# Minibinder variants against a CHRD domain-containing protein

The target was the CHRD domain-containing protein from *Phanerochaete carnosa*.

Target sequence: MSHTAEGTIRAQGPNRFVANFIMPNGQLRSFVASIDPPTDNITTSTATLTWSDDNQLNGQDRYSGTLGADVTITLVRGPTMKGTLQEPVDPTQAIVGNGYWIIS

Starting binder sequence: SLRNLAKRAMLTLADAMSVDQDLAPEFRKVFEKVRGEYIRGVKRDKFISLLREALAVLAKSDKPEAAFYNRQIERILRRAEAQ

Folding the sequences together gives this model.
């Protein structure tokens, strides 16, 4: 079973991003993560989170992603995030990093 | 729909908390009021008043990023008024 939620991805300097998502029940879940190689060009107007089990949106995780016209982020534990970048990246750039979920 | 607009407002407020940590407690108060409306059903006039509270907090910010969030809340406000 696949679930989706709307959110945003936003640069927090060149080394970090925060992705905020509102769950169907109104809970805010945030993924705070490093960016390697550094870039502050990861900010979206909107983003979509897709996951299969709420246990995937908790604790530490690693990710890989691409920056182009869109950002796509794939977490090792299964969730994916996609959004349109406010400023497109050309040529496309691969990124990786580590992060953790905050529930608030 | 007003529910979707409330979700957009919550996301904007969440982002604003990260950008201006000095005002984060004030943003959080408005966020939680909007979340209450989102959960129980969004009343148009109450939601409009909460958006104006959000704009008032944003007006206090000296962060350059606040202008972007101000425009986002204003867009949501205009759409809510058109409902």
């Amino acid at each position: 079973m696949s679930h989706t939620a709307e959110g945003t991805i936003r640069a927090q300097g060149p080394n970090r991003f925060v992705a905020n998502f509102i769950m169907p029940n109104g809970q805010l879940r945030s993924f705070v993560a490093s960016i390697d190689p550094p870039t502050d060009n990861i900010t979206t107007s909107t983003a979509t989170l897709t996951w299969s089990d709420d246990n995937q949106l908790n604790g530490q995780d690693r990710y890989s992603g691409t920056l182009g016209a869109d950002v796509t982020i794939t977490l090792v534990r299964g969730p994916t995030m996609k959004g349109t970048l406010q400023e497109p990246v050309d040529p496309t750039q691969a990124i990786v990093g580590n992060g953790y979920w905050i529930i608030s | 729909s007003l529910r979707n607009l409330a979700k957009r407002a919550m996301l904007t407020l969440a982002d604003a908390m990260s950008v201006d940590q000095d005002l984060a407690p004030e943003f959080r108060k408005v966020f939680e009021k909007v979340r209450g409306e989102y959960i129980r059903g969004v009343k148009r006039d109450k939601f409009i008043s909460l958006l104006r509270e959000a704009l008032a907090v944003l007006a206090k910010s000296d962060k350059p990023e606040a202008a972007f969030y101000n425009r986002q809340i204003e867009r949501i406000l205009r759409r809510a008024e058109a409902q």

None of these binders was made or assayed; their structures and binding effects are all predictions.

## 1. Y38→V

The first candidate carried Y38→V in helix 2 of the binder and ranked far lower than the starting design, which remained the running best. The tyrosine had rested against target G26, whereas valine made no steady contact with the target. The salt bridge from binder K7 to target E6 also disappeared. Glycine leaves the backbone exposed for a flat ring to cover, and valine was probably too short to reach it.

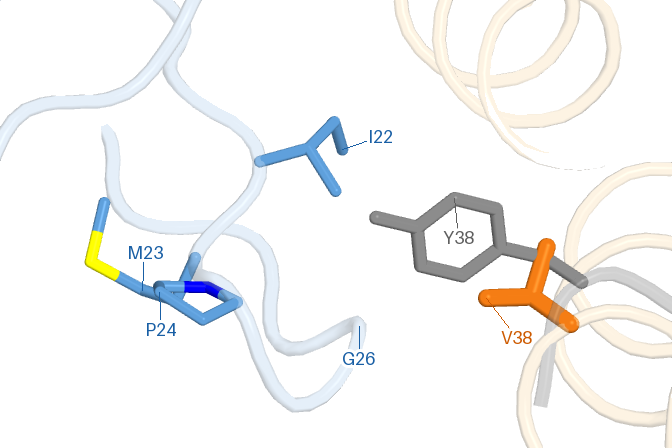
Y38→V with target I22, M23, P24 and G26, showing the old side chain in gray, the new one in orange and target residues in blue. Throughout, dashed lines are the polar contacts of just the one model drawn; a bond that most other predictions lack is treated as absent in the text.

## 2. D15→Y

Predicted affinity decreased with D15→Y in helix 1, and the replacement was dropped. Aspartate had hydrogen-bonded to target T8 and N20 and lain against R10. Tyrosine touched all three, along with target V18, and formed hydrogen bonds to the strand backbone. Meanwhile, target I22 lost contact with binder F31 and gained it with Y38. The added contacts did not explain the decline, although a small, charged side chain may have suited this polar patch better.

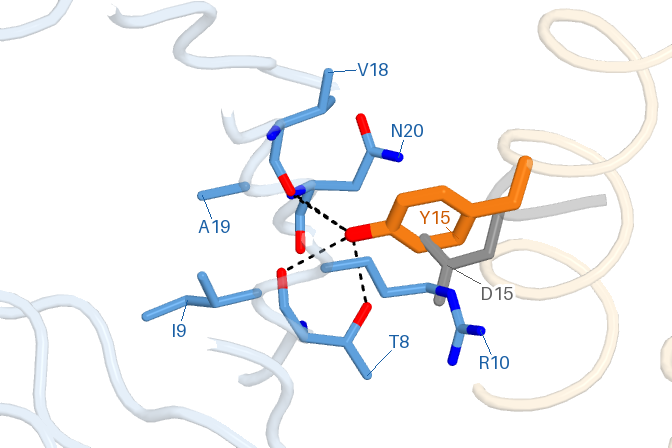
D15→Y beside target T8, R10, V18 and N20.

## 3. F68→E

The helix 4 replacement F68→E came out ahead in the prediction and became part of the running best. Phenylalanine had only grazed target Q86, while glutamate formed a salt bridge with target R10. The benefit may have come from exchanging a poorly used hydrophobic ring for a negative charge near an arginine, and need not have depended on that particular bridge.

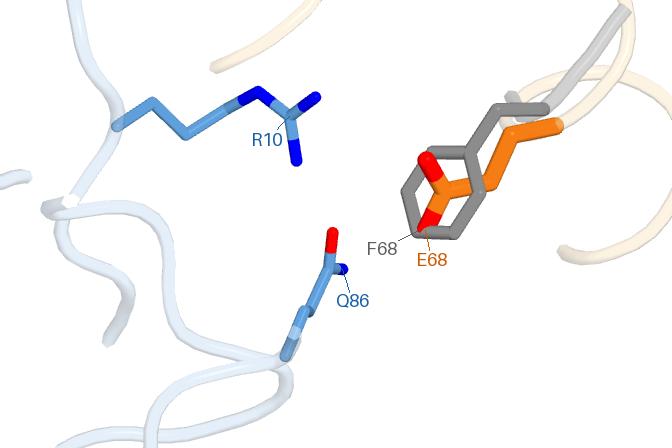
F68→E with target R10 and Q86.

## 4. Y38→F

In helix 2, Y38→F was predicted to be neutral, so tyrosine stayed. Phenylalanine covered target G26 as tyrosine had, and binder R3 gained a hydrogen bond to the backbone of target P24. Taken with the valine candidate, this suggested that the ring mattered and its hydroxyl was dispensable.

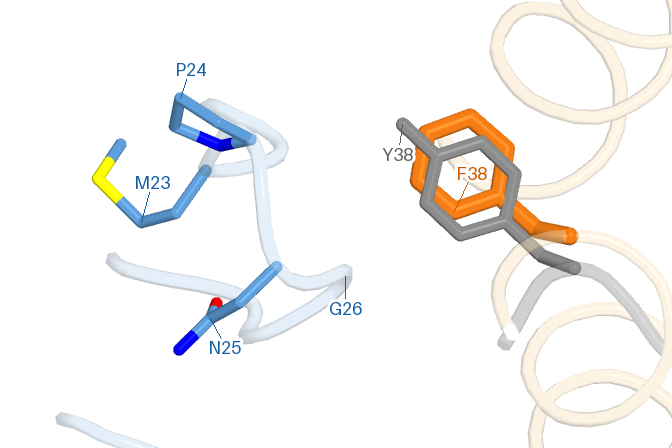
Y38→F next to target M23, P24, N25 and G26.

## 5. Q21→R

A candidate with Q21→R in helix 2 ranked about level with the running best and was not carried forward. Neither glutamine nor arginine held a lasting contact with the target, which probably left the added charge with little to act on.

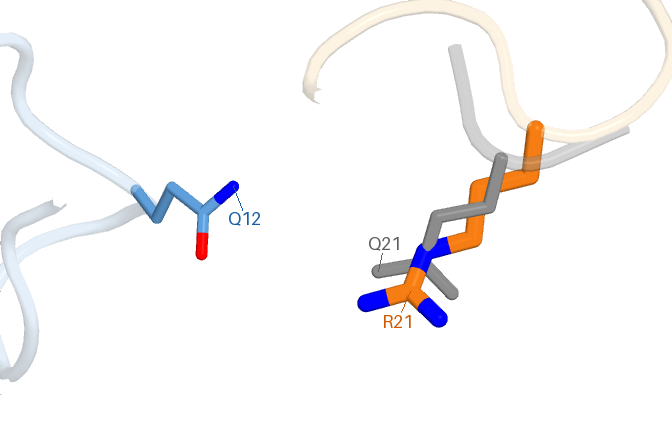
Q21→R shown with target Q12.

## 6. L11→F

L11→F, in helix 1, was predicted to be strongly deleterious, and leucine was retained. It had nestled among target strand residues E6, G7, N20, F21 and I22. Phenylalanine kept E6, G7 and I22 but lost N20 and F21, and binder R35 lost its hydrogen bond to the backbone of target G26. The larger, rigid ring apparently could not settle into a surface that fitted a branched aliphatic side chain.

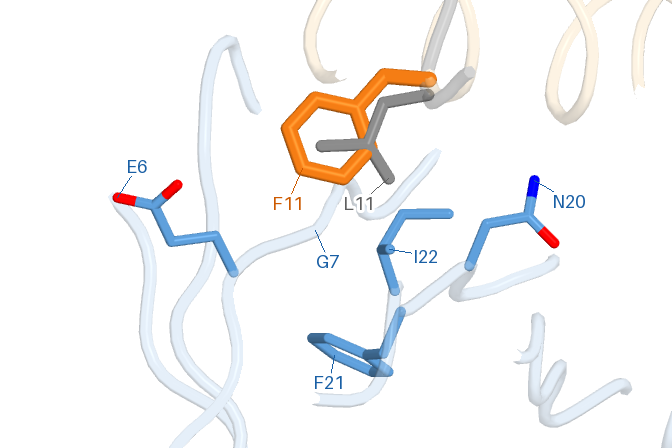
L11→F among target E6, G7, N20, F21 and I22.

## 7. R35→S

With R35→S in helix 2, the candidate was far inferior by the score and was set aside. Arginine had lain against target G26 and hydrogen-bonded to the backbones of both G26 and S104. Serine preserved only the bond to G26. Arginine's length probably allowed it to supply packing and reach S104 at the same time.

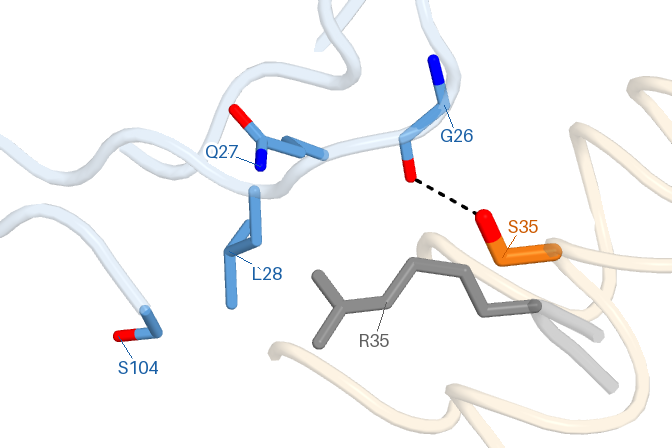
R35→S with target G26, Q27, L28 and S104.

## 8. D15→L

The replacement D15→L in helix 1 sharply decreased predicted affinity, leaving the running best unchanged. Aspartate's hydrogen bonds to target T8 and N20 gave way to simple contact with target R10, and binder A14 no longer touched N20. Leucine branches much as aspartate does, but its side chain cannot form hydrogen bonds. Alongside the tyrosine result, this pointed to a preference for a compact polar group.

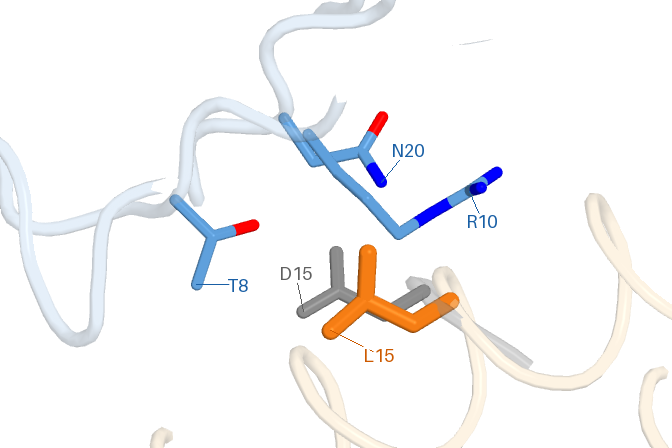
D15→L near target T8, R10 and N20.

## 9. K7→V

Predicted affinity hardly moved with K7→V in helix 1, and lysine was kept. Valine maintained the contact with target I22 but gave up the salt bridge to target E6. Elsewhere, binder R3 and Y38 picked up contacts with target P24, binder D15 formed a salt bridge with target R10, and binder A14 lost touch with target N20. Either the bridge to E6 contributed little, or the new contacts made up for it.

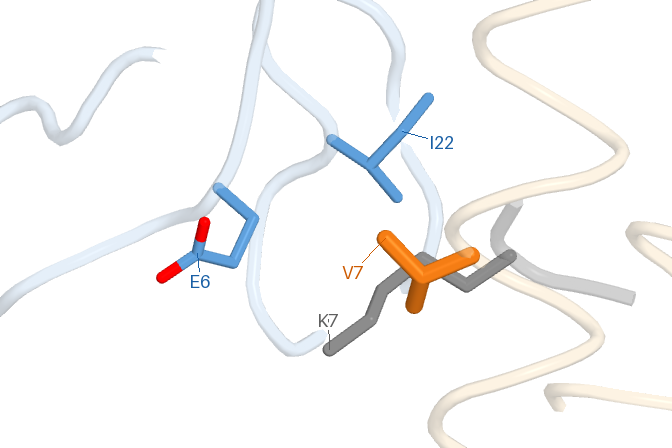
K7→V beside target E6 and I22.

## 10. K7→R

At the same binder position, K7→R came out about even in the prediction and was not adopted. Arginine reproduced both the salt bridge to target E6 and the contact with target I22. The two long, positively charged side chains seemed interchangeable here.

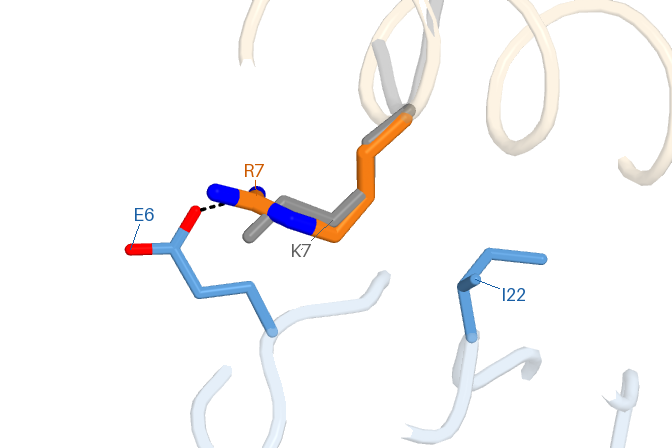
K7→R with target E6 and I22.

## 11. S18→N

The candidate bearing S18→N in helix 1 ranked higher and became the running best. The backbone hydrogen bond to target Q12 persisted, and asparagine added a hydrogen bond to target N20. Binder R3 also bonded to the backbone of target P24, and binder E68 to target Q86. The longer amide side chain plausibly helped by reaching a partner that serine had not, though the more distant changes may have contributed.

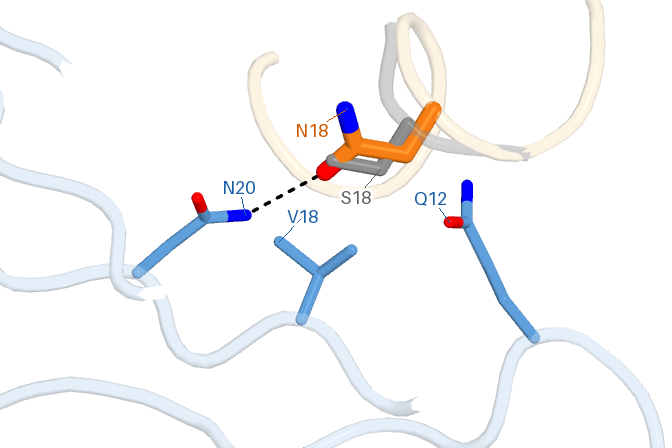
S18→N alongside target Q12, V18 and N20.

## 12. R40→N

R40→N in helix 2 was neither superior nor inferior by the score, so arginine remained. The position had no stable contact with the target before or after the replacement, consistent with a site outside the interface.

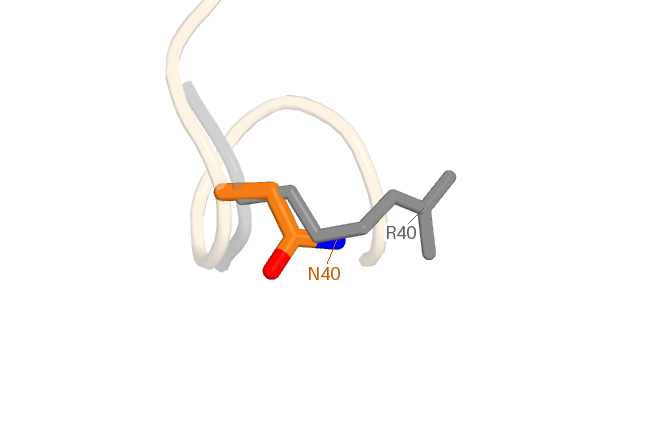
R40→N, with no target residue near enough to be drawn.

## 13. R35→T

Another helix 2 candidate, R35→T, came out far behind in the prediction and was discarded. In the running best, arginine pressed against target G26 and hydrogen-bonded to the backbone of target S104; threonine merely brushed G26. The hydrogen bonds from binder N18 to target Q12 and from binder E68 to target Q86 were lost too. As with serine, a short hydroxyl-bearing side chain seemed unable to match arginine's reach.

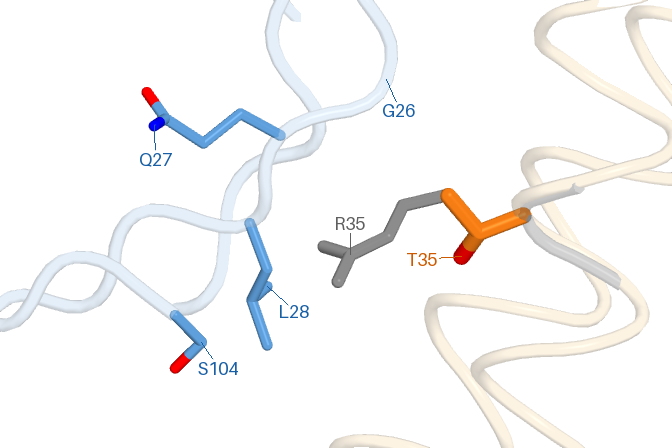
R35→T near target G26, Q27, L28 and S104.

## 14. F31→L

When F31→L was introduced in helix 2, predicted affinity decreased steeply, and the running best kept its phenylalanine. The ring had spanned target I22 and L28, two hydrophobic strand residues, whereas leucine made only glancing contact with L28. Binder K7 also lost its packing against target E6, and binder E68 its hydrogen bond to target Q86. Hydrophobicity alone appeared insufficient without the breadth of the ring.

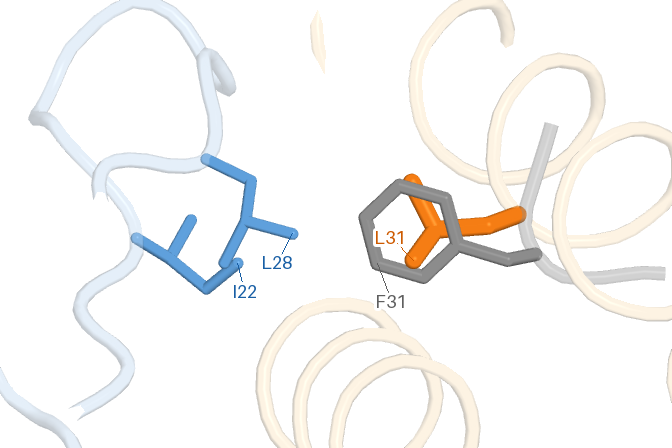
F31→L with target I22 and L28.

## 15. Y69→F

In helix 4, Y69→F was predicted to be beneficial and joined the running best. Both rings lay against target R10, so the contacts did not account for the gain. One possibility was that tyrosine's hydroxyl had been partly shielded from water without a compensating hydrogen bond.

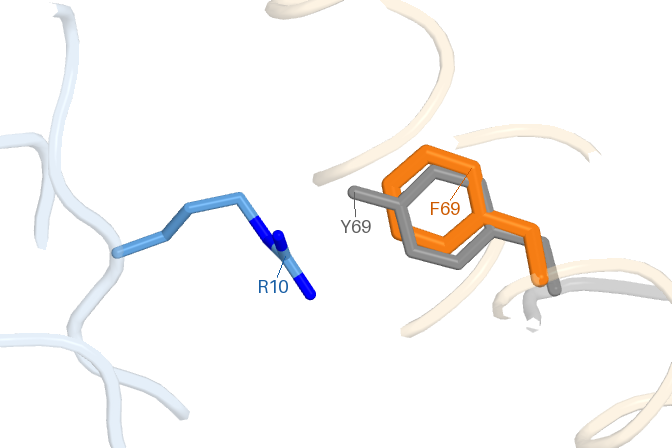
Y69→F next to target R10.

## 16. E68→D

The helix 4 candidate E68→D ranked about the same as the running best, which retained glutamate. Aspartate, shorter by one methylene, lost the salt bridge to target R10 and the hydrogen bond to target Q86 and found no steady partner instead. Those contacts therefore looked dispensable. The earlier gain at this position more likely reflected general charge attraction or the removal of phenylalanine.

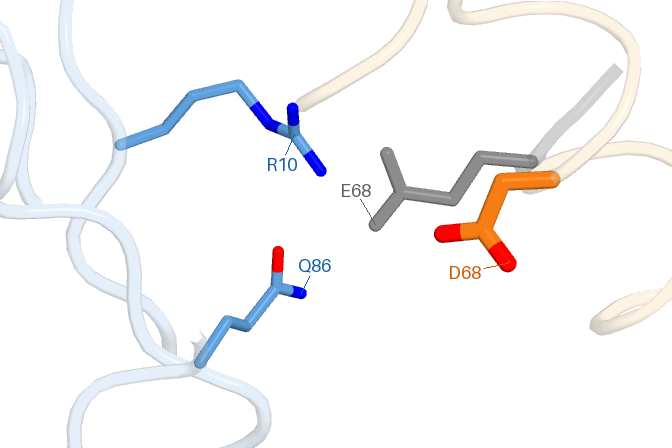
E68→D shown with target R10 and Q86.

## The final design

The best design overall combined F68→E, S18→N and Y69→F. It ranked far higher than the start, and its interface was predicted with confidence.

Final binder sequence: SLRNLAKRAMLTLADAMNVDQDLAPEFRKVFEKVRGEYIRGVKRDKFISLLREALAVLAKSDKPEAAEFNRQIERILRRAEAQ

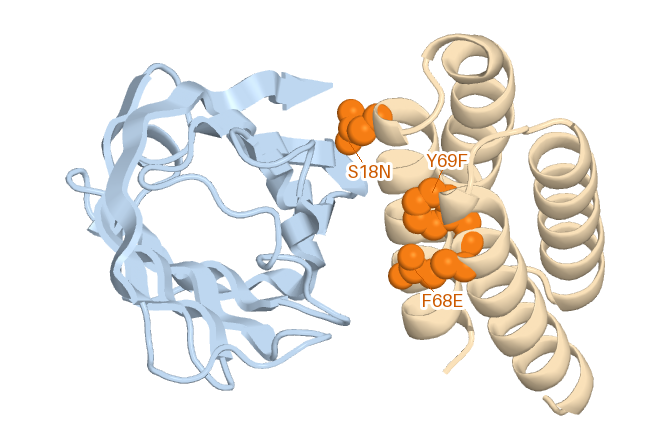
The whole final complex, with the target in pale blue, the binder in pale orange and the side chains that differ from the start as orange spheres.

## What the predictions favored

The predictions favored closely fitted hydrophobic side chains around target I22: leucine at binder position 11, reaching across to target G7, N20 and F21, and phenylalanine at 31, spanning target I22 and L28. Beside target G26, they favored an aromatic ring at binder position 38, either tyrosine or phenylalanine, and a long arginine at 35 that also reached the backbone of target S104.

The polar patch around target T8 and N20 was best served by aspartate at binder position 15 and asparagine at 18. Near target R10, the preferred binder residues were either acid at 68 and phenylalanine at 69. Binder positions 7, 21 and 40 tolerated the replacements tried, while binder M10, A14 and R28 contacted the target but were never varied.

The binder changes to avoid, according to the predictions, were shortening the side chains at 31, 35 or 38, placing a bulky ring at 11, and exchanging the aspartate at 15 for an aromatic or nonpolar residue.